# Fitting an antibody to the N-terminal face of GroES

The most distinctive residue at this site is the target's opening methionine, which sits between the antibody's heavy and light chains among aromatic side chains. The target is the co-chaperonin GroES from Rhodothermus marinus, and the binder is an antibody Fv. Every structure and binding outcome here is computed, and none has been measured.

Target sequence: MAKVKIKPLSDRVVIKPEPPEEKTESGLYIPDTAKEKPQRGTVIAVGPGRVENGTKIEMSVKEGDKVLYGKYAGTEITIDGEEYLIMRETDILGIIEEEK

Starting design: VH: QVQLVESGGGVVRPGRSLRLSCAASGFTFSRYSMNWVRQAPGKGLEWVAYINHDGSEKYYRDSVKGRFTISRDDSKNTLYLQMNSLRTEDTAVYYCARFSARPGYRGVFTSVFDVWGLGTTVTVSS VL: DIVMTQSPLSLSVTPGEPASISCRSSQSLLFDGSYHFLDWYLQKPGHSPQLLIYLASKRDSGVPDRFSGSGSGTEYTLKISRVEAEDVGVYYCMQALEDPLTFGQGTKLEIK

Predicted complex (target, then binder):
């Protein structure tokens, strides 16, 4: 059985998606245009950063960060039944900072 | 909800055959690699065989190579172990176990046995 | 084959006290310079095994934080900071580095 290692290239990151949070039924109407809510995930791996005009652009996220990203961001990969995403850092909307 | 249920165990004499089945439910069976792990009476765990998600790769412990065949039928959500030329040392509880990925650091993944069945008992005695 | 050797093979612990289980491999379980492919499983009486720790030190989801794993190379330790009655059973280390996957002999934990 081969070991799996994924090294993201350039400014790409590997994300483990969080399962969607289960919502209680409240009777509130949600318009179709609001249904594209951001998704949450955890950064598993981070690329070395891109080079632009000879200058290295440092990555803003690191392994372990909790992040928000767009619902359709990234490319899905499956490893031993579990799904992960590979996306560019620019597809990440923000880092979730939790109170300590 | 995620469940594995083994069947097909029994008492047989050496040299005979048995076929074990493992019925999977509550998950997409065709996405997962699967294993058989056995436990002889009063003994520890021993890995037996592996099959990857599409059945293209199979691995066996040396003591069962040529006698045991792992297979899967994704249309029935079922894992199989065909056990031929059984020996007394094959006596054990046989578990079916699902491999699932866990992430490490820097994009490394490991496979763990995250779901196990209840086991089916195989006794080989003269 | 990588031989996994556990010690002790049995231990009795007073509830609320710590427990420590050692696992030694016949060769290093290091991968890619940083990762130790060593897992811990618990088999409670009458049950099939359940995962506790993977990659030597990572707790699986739902595993209480009183369980911790450590070690490197060929030497690994599972610690339970305060043993509870539900912790009884047989603990197995397993190397996940190469085929065939191999388990330690098991360590039976009992309550005094």
């Amino acid at each position: 059985m081969a070991k799996v290692k994924i090294k993201p290239l350039s400014d790409r990151v590997v994300i483990k998606p969080e399962p969607p949070e289960e919502k209680t039924e409240s009777g509130l109407y949600i318009p179709d245009t609001a249904k594209e809510k951001p998704q949450r995930g955890t950064v598993i791996a981070v690329g070395p950063g891109r080079v632009e005009n000879g200058t290295k652009i440092e990555m803003s996220v690191k392994e372990g960060d909790k992040v928000l990203y767009g619902k359709y961001a990234g490319t899905e990969i499956t490893i031993d039944g579990e799904e992960y995403l590979i996306m560019r850092e620019t597809d990440i909307l923000g880092i979730i900072e939790e109170e300590k | 909800q995620v469940q594995l249920v083994e069947s097909g165990g029994g008492v047989v004499r050496p040299g005979r055959s048995l076929r074990l089945s493992c019925a999977a439910s509550g998950f997409t069976f065709s996405r997962y690699s699967m294993n058989w792990v056995r436990q002889a009476p009063g003994k520890g765990l021993e890995w037996v065989a592996y099959i990857n998600h599409d059945g293209s790769e199979k691995y066996y412990r040396d003591s069962v190579k040529g006698r045991f065949t792992i297979s899967r039928d994704d249309s029935k959500n079922t894992l199989y172990l065909q056990m031929n030329s059984l020996r007394t040392e094959d006596t054990a509880v046989y578990y079916c176990a699902r491999f699932s990925a866990r992430p490490g650091y820097r994009g490394v993944f490991t496979s763990v046995f995250d779901v196990w069945g209840l086991g089916t008992t195989v006794t080989v005695s003269s | 084959d990588i031989v996994m050797t556990q010690s002790p093979l049995s231990l009795s612990v007073t509830p609320g006290e710590p427990a420590s289980i050692s696992c030694r491999s016949s060769q290093s379980l290091l991968f890619d310079g940083s990762y130790h492919f060593l897992d811990w499983y618990l088999q409670k009486p009458g049950h099939s095994p359940q995962l506790l720790i993977y990659l030597a030190s990572k707790r699986d989801s739902g595993v209480p934080d009183r369980f911790s794993g450590s070690g490197s190379g060929t030497e690994y330790t599972l610690k339970i900071s305060r043993v509870e009655a539900e912790d009884v059973g047989v603990y197995y280390c397993m190397q996940a580095l190469e085929d065939p996957l191999t388990f330690g002999q098991g360590t039976k934990l009992e309550i005094k």

Antibody residues carry H: or L: for heavy or light and are numbered sequentially along each chain; target residues have no prefix. Each mutant is compared with the parent, the best design so far.

## The N-terminus and its neighboring surfaces

Is it true that H:Tyr59Arg, L:Asp32Arg and L:Asp99Tyr together weaken binding?

Result: Yes, predicted binding is far weaker. In the parent, H:Tyr59 and L:Asp99 rest against Met1, and L:Asp32 forms a salt bridge with Lys5. Arginine facing that lysine could be repelled, but the mutant has no reliable pose and the edits cannot be separated.

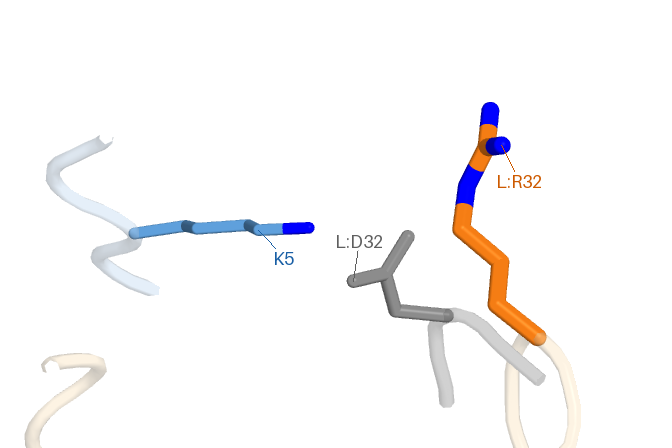
L:Asp32Arg near Lys5, overlaid on the parent's pose, with the old side chain gray, the new one orange and the target blue. These views use one predicted model apiece and draw its polar contacts as dashes; only those that persist from model to model count as bonds in the text.

Is there any binding penalty from H:Phe109Ile?

Result: None; it brings a predicted bonus, and this mutant becomes the parent. In CDR-H3, isoleucine keeps the backbone hydrogen bond to Val4 and the packing against Ile6, Ile79 and Tyr84, though not against Val4. The smaller side chain may let the loop settle differently: H:Phe99 now reaches Ala2 and H:Ser33 bonds to Asp80, while H:Ser100 releases Glu82.

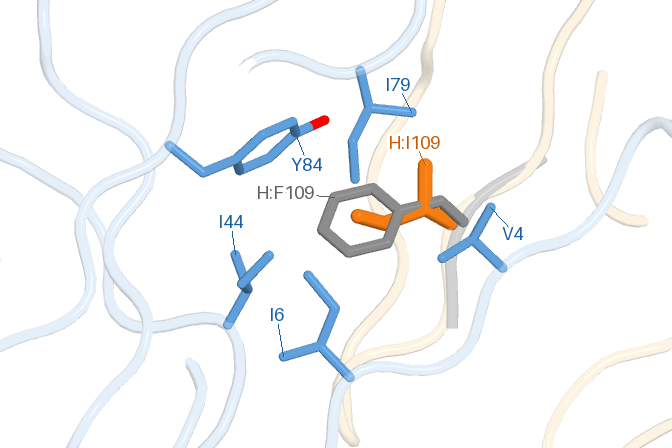
H:Phe109Ile among Val4, Ile6, Ile79 and Tyr84.

How does H:Arg31Lys change affinity?

Result: It is predicted to raise it, and the edit is carried forward. This CDR-H1 lysine preserves arginine's salt bridge to Glu83 and backbone bond to Gly81. It also leans on Thr78, which may explain the gain.

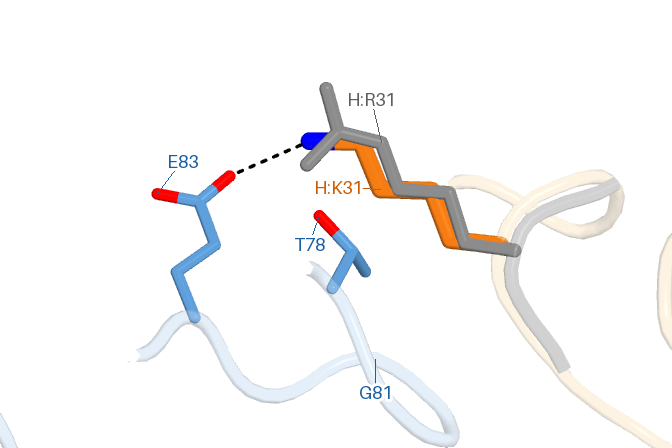
H:Arg31Lys beside Thr78, Gly81 and Glu83.

Does L:Leu101Met gain or lose affinity against the parent?

Result: It loses predicted affinity. The CDR-L3 leucine presses against Met1, whereas methionine only grazes Ala2. Branched leucine seems to make a better wall for the Met1 pocket.

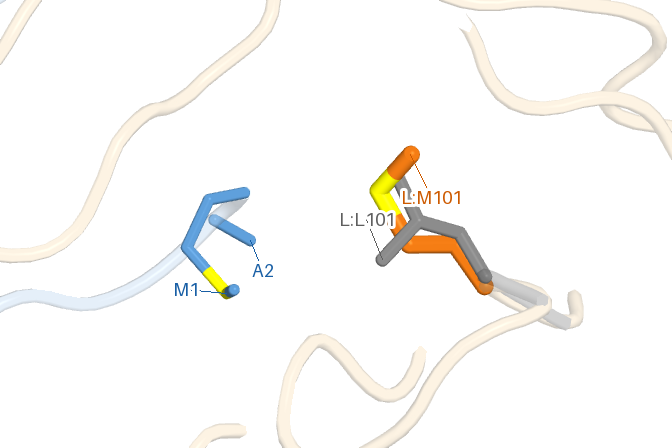
L:Leu101Met beside Met1 and Ala2.

## Along CDR-H3

Is it true that H:Arg106Ser, H:Gly107Asp and L:Leu101Phe make a poorer binder?

Result: Yes, a far poorer one in the prediction. H:Arg106 and H:Gly107 both make backbone bonds to Ile44, and neither replacement does. Serine also gives up the bonds to Lys5 and Glu63, while L:Phe101 touches Ala2 instead of Met1. Any of these losses could matter.

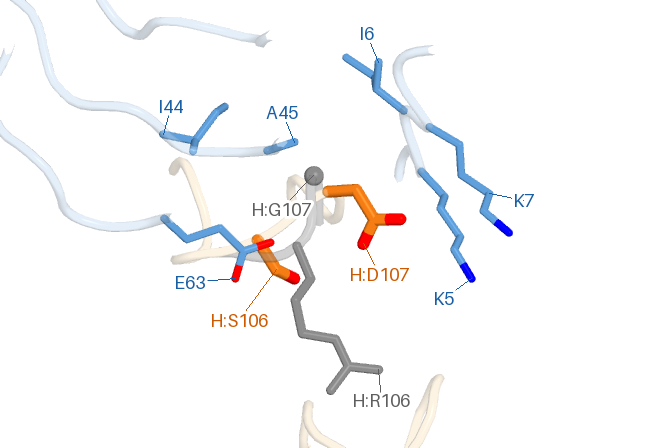
H:Gly107Asp and H:Arg106Ser near Lys5, Ile6, Ile44 and Glu63.

Is there any penalty from H:Arg102Ser, H:Val108Ile and H:Ser111Gly?

Result: Yes, a large computed penalty, with no dependable pose. H:Arg102 and H:Val108 hardly meet the target, but H:Ser111 hydrogen-bonds to Asp80 and to the Ala2 backbone. Losing its hydroxyl and loosening the loop is a plausible cause, though untested alone.

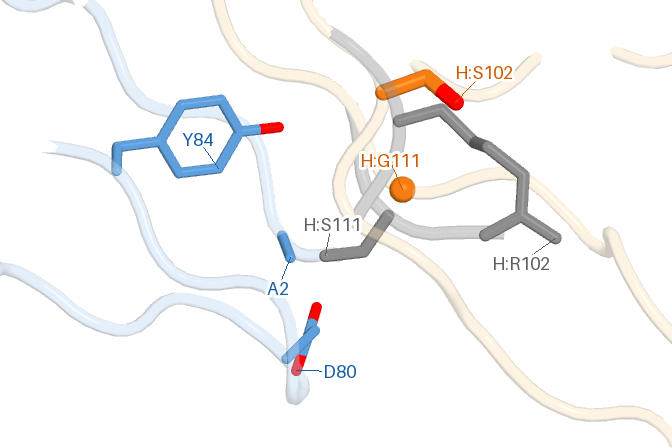
H:Ser111Gly and H:Arg102Ser with Ala2, Asp80 and Tyr84.

## Around the target's lysines

How does L:Leu97Asp change affinity?

Result: It is predicted to lower it sharply. This CDR-L3 position keeps its backbone bond to Lys3 and trades packing on that lysine for a salt bridge. Elsewhere, H:Lys31 leaves Thr78 and H:Phe99 leaves Asp80. The charges look well matched, so the local contacts do not explain the drop.

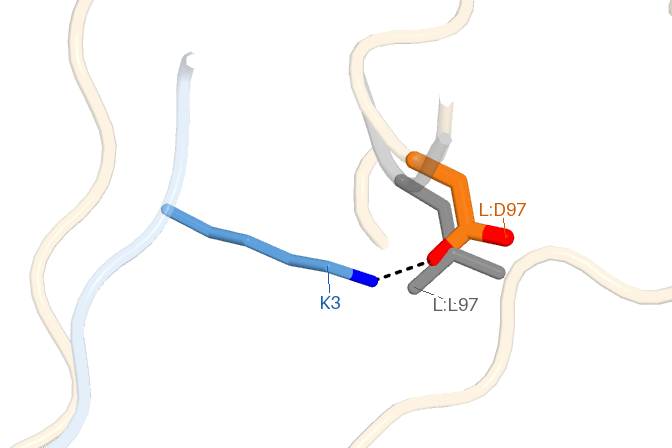
L:Leu97Asp beside Lys3.

Does L:Phe31Asp gain or lose affinity?

Result: Neither; modelled affinity is about the same, and the parent stays. The CDR-L1 phenylalanine lies against Lys3 and Lys5, while aspartate touches only Lys3. Lys5 gains a hydrogen bond from L:Ser34 but loses its salt bridge to L:Asp32, so the changes may cancel.

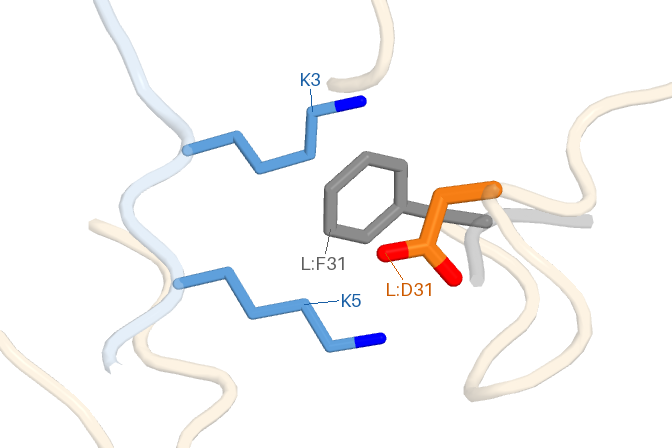
L:Phe31Asp beside Lys3 and Lys5.

## The CDR-H3 tip and the hydrophobic patch

Is it true that H:Arg106Asp weakens binding?

Result: Yes, by a wide predicted margin. Aspartate keeps the backbone bond to Glu63 but loses those to Lys5 and Ile44. Arginine has its own like-charge neighbor in Lys5, yet placing an acid beside Glu63, with less backbone anchoring, appears more costly.

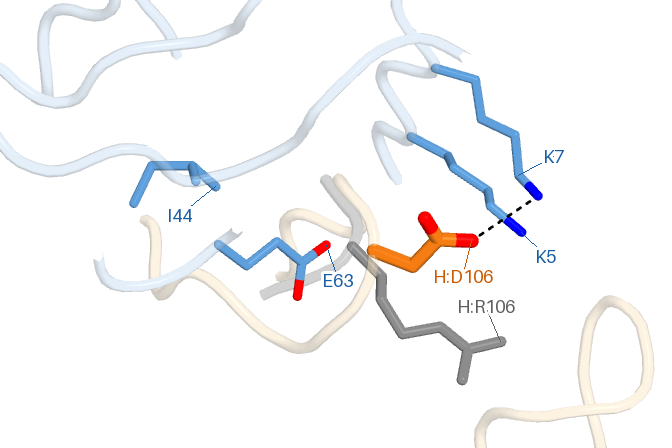
H:Arg106Asp near Lys5, Ile44 and Glu63.

Is there any penalty from H:Tyr105Arg, H:Arg106Asp and H:Ile109Phe?

Result: Yes, a predicted penalty. H:Tyr105 lies across Ile44, Glu63 and Gly64, a surface that arginine only brushes. H:Asp106 again sits near Glu63, while H:Phe109 touches the same residues as isoleucine. The loss is milder than with H:Arg106Asp alone, so these effects do not simply add.

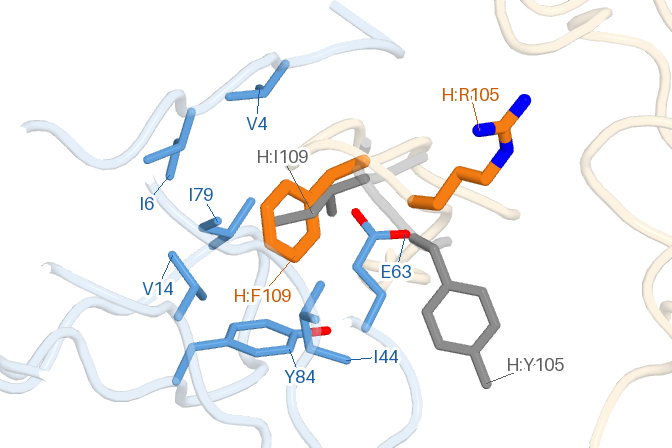
H:Ile109Phe and H:Tyr105Arg with Ile6, Ile44, Glu63, Ile79 and Tyr84.

How does H:Ile109Phe alone change affinity?

Result: It lowers computed affinity greatly. The ring regains packing against Val4, but H:Ser33 lets go of Asp80, H:Phe99 leaves Ala2, and H:Asp114 approaches the like-charged Glu82. This largely reverses the shifts seen with isoleucine, suggesting that bulk here alters how the heavy chain sits.

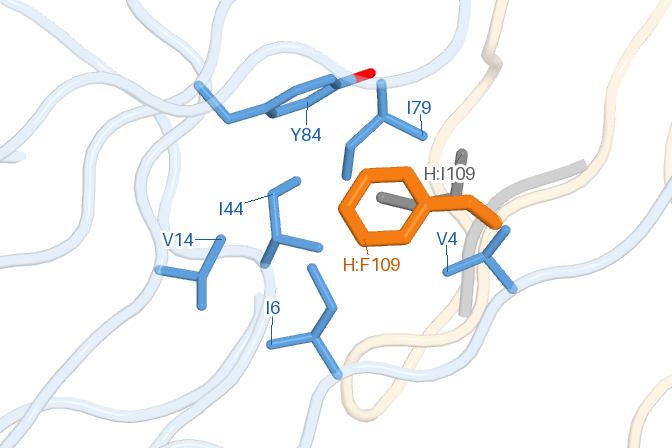
H:Ile109Phe among Val4, Ile6, Ile79 and Tyr84.

## Where both chains meet the N-terminal strand

Do L:Phe31Asp, L:His36Asn and L:Leu97Asp together gain or lose affinity?

Result: They gain predicted affinity, and all three pass into the parent. Both aspartates form salt bridges with Lys3, replacing hydrophobic packing, while L:36 has no stable target contact before or after. Singly, one aspartate is neutral and the other very costly. They may cooperate around the lysine, or L:Asn36 may reshape CDR-L1; no mutant separates these possibilities.

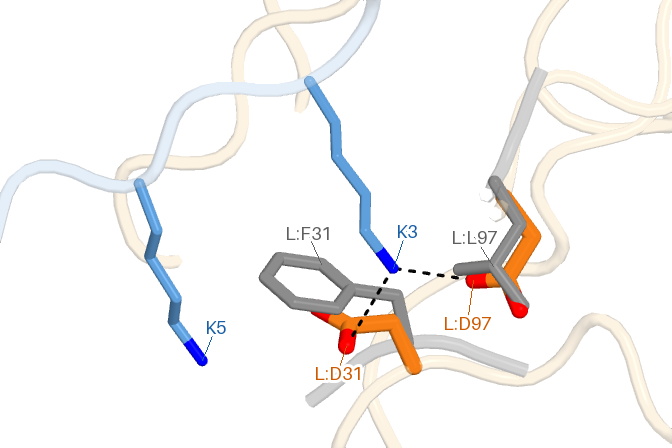
L:Phe31Asp and L:Leu97Asp with Lys3 and Lys5.

Is it true that H:Lys31Arg, H:Ile109Phe and L:Asp31Phe make a poorer binder?

Result: Yes, expected binding is far weaker. H:Arg31 keeps lysine's contacts, but L:Phe31 swaps a Lys3 salt bridge for packing. With H:Phe109 back, H:Phe99 again leaves Ala2 and H:Asp114 nears Glu82. That echoes the single H:Ile109Phe mutant, though all three reversions may contribute.

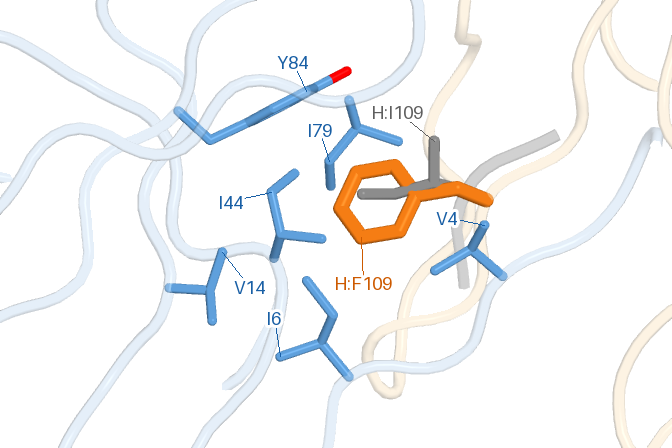
H:Ile109Phe with Val4, Ile6, Ile79 and Tyr84.

Is there any penalty from H:Val108Ser, H:Ile109Thr and L:Asp31Arg?

Result: Yes, a severe one in the prediction, and no trustworthy pose emerges. In the parent, H:Val108 rests on Lys5, H:Ile109 meets Ile79 and Tyr84, and L:Asp31 pairs with Lys3. Making the loop more polar while reversing that charge probably undermines both packing and attraction.

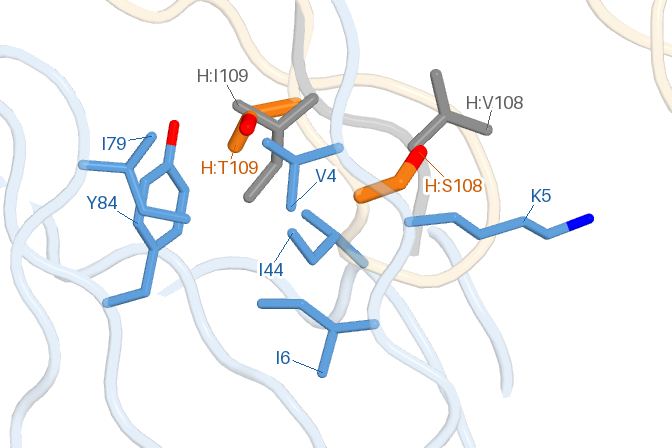
H:Ile109Thr and H:Val108Ser, overlaid on the parent's pose, near Lys5, Ile6, Ile79 and Tyr84.

## Heavy-chain contacts from Ile44 to the acidic turn

How does H:Gly107Gln change affinity?

Result: It is predicted to lower it steeply. Glutamine keeps the backbone bonds to Ile6 and Ile44 and adds contact with Ala45, but H:Pro103 comes off Ile44 and H:Val108 off Lys5. A side chain here may displace the loop, at a cost that a new L:Asp31 salt bridge to Lys5 does not repay.

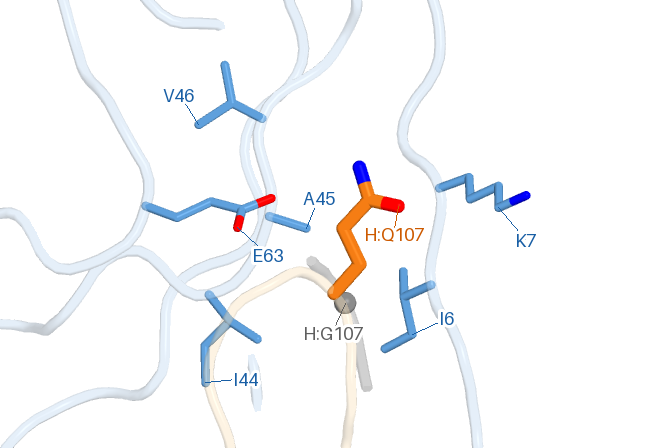
H:Gly107Gln near Ile6, Ile44 and Ala45.

Do H:Ser100Asn, H:Tyr105Leu and H:Ser111Ile gain or lose affinity?

Result: They lose a great deal of modelled affinity. H:Asn100 hydrogen-bonds to Asp80 and Glu82, which serine only skims. However, H:Ile111 replaces a hydrogen bond to Asp80 with nonpolar contact, and H:Leu105 no longer reaches Gly64. Covering an acid with a greasy side chain may be part of the cost.

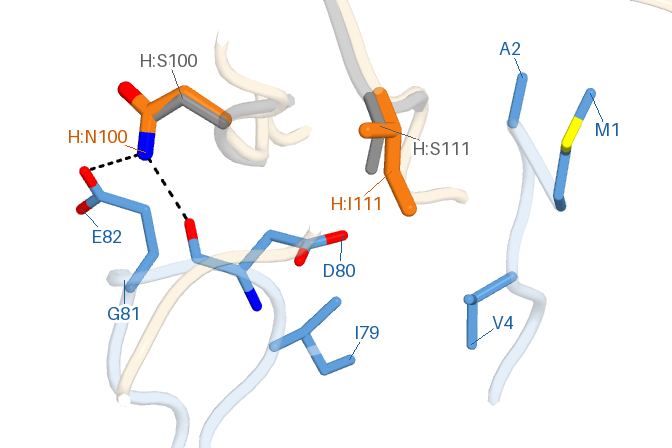
H:Ser111Ile and H:Ser100Asn with Ala2, Asp80 and Glu82.

Is it true that H:Lys31Phe, H:Phe99Leu and H:Ser100Asn weaken binding?

Result: Yes, predicted binding falls a long way, and the pose becomes uncertain. Phenylalanine cannot replace the H:Lys31 salt bridge to Glu83, and leucine lacks the H:Phe99 ring that covers Met1 and Ala2. H:Ser100Asn appears only in combinations, so its share is unknown.

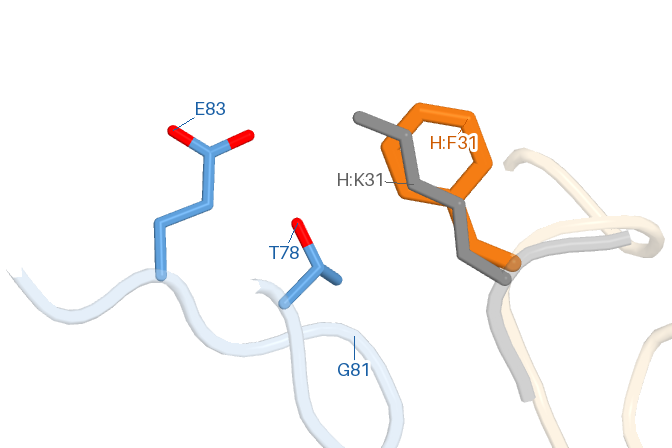
H:Lys31Phe, overlaid on the parent's pose, near Thr78, Gly81 and Glu83.

## The whole interface

The best design carries H:Arg31Lys, H:Phe109Ile, L:Phe31Asp, L:His36Asn and L:Leu97Asp. It is predicted to bind far better than the starting design, with moderate confidence in the modelled interface.

Final design: VH: QVQLVESGGGVVRPGRSLRLSCAASGFTFSKYSMNWVRQAPGKGLEWVAYINHDGSEKYYRDSVKGRFTISRDDSKNTLYLQMNSLRTEDTAVYYCARFSARPGYRGVITSVFDVWGLGTTVTVSS VL: DIVMTQSPLSLSVTPGEPASISCRSSQSLLDDGSYNFLDWYLQKPGHSPQLLIYLASKRDSGVPDRFSGSGSGTEYTLKISRVEAEDVGVYYCMQADEDPLTFGQGTKLEIK

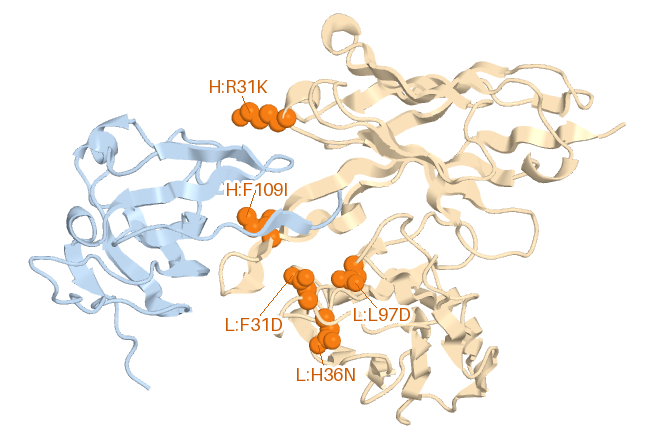
The final complex, with the target pale blue, the binder pale orange and side chains that differ from the start as orange spheres.

The predictions favor a binder that encloses Met1 with aromatic and aliphatic side chains: H:Trp47, H:Tyr50, H:Tyr59, H:Phe99 and L:Leu101. They also favor a CDR-H3 whose backbone bonds to Ala2, Val4, Ile6 and Ile44. Among the residues tried, that loop does best with arginine at H:106, glycine at H:107 and isoleucine at H:109, against Ile79 and Tyr84. A small hydrogen-bond donor at H:111 seems to suit Asp80, though that evidence comes from combined edits.

Around this core, the predictions favor complementary charges: lysine at H:31 for Glu83, aspartate at L:32 for Lys5, and aspartates at L:31 and L:97 for Lys3. That last pair is supported only as a set with L:Asn36.

They argue against an acid at H:106, a side chain at H:107, phenylalanine at H:109, methionine at L:101 and L:Leu97Asp on its own. With less certainty, they also disfavor arginines facing the target's lysines and polar residues at H:108 and H:109.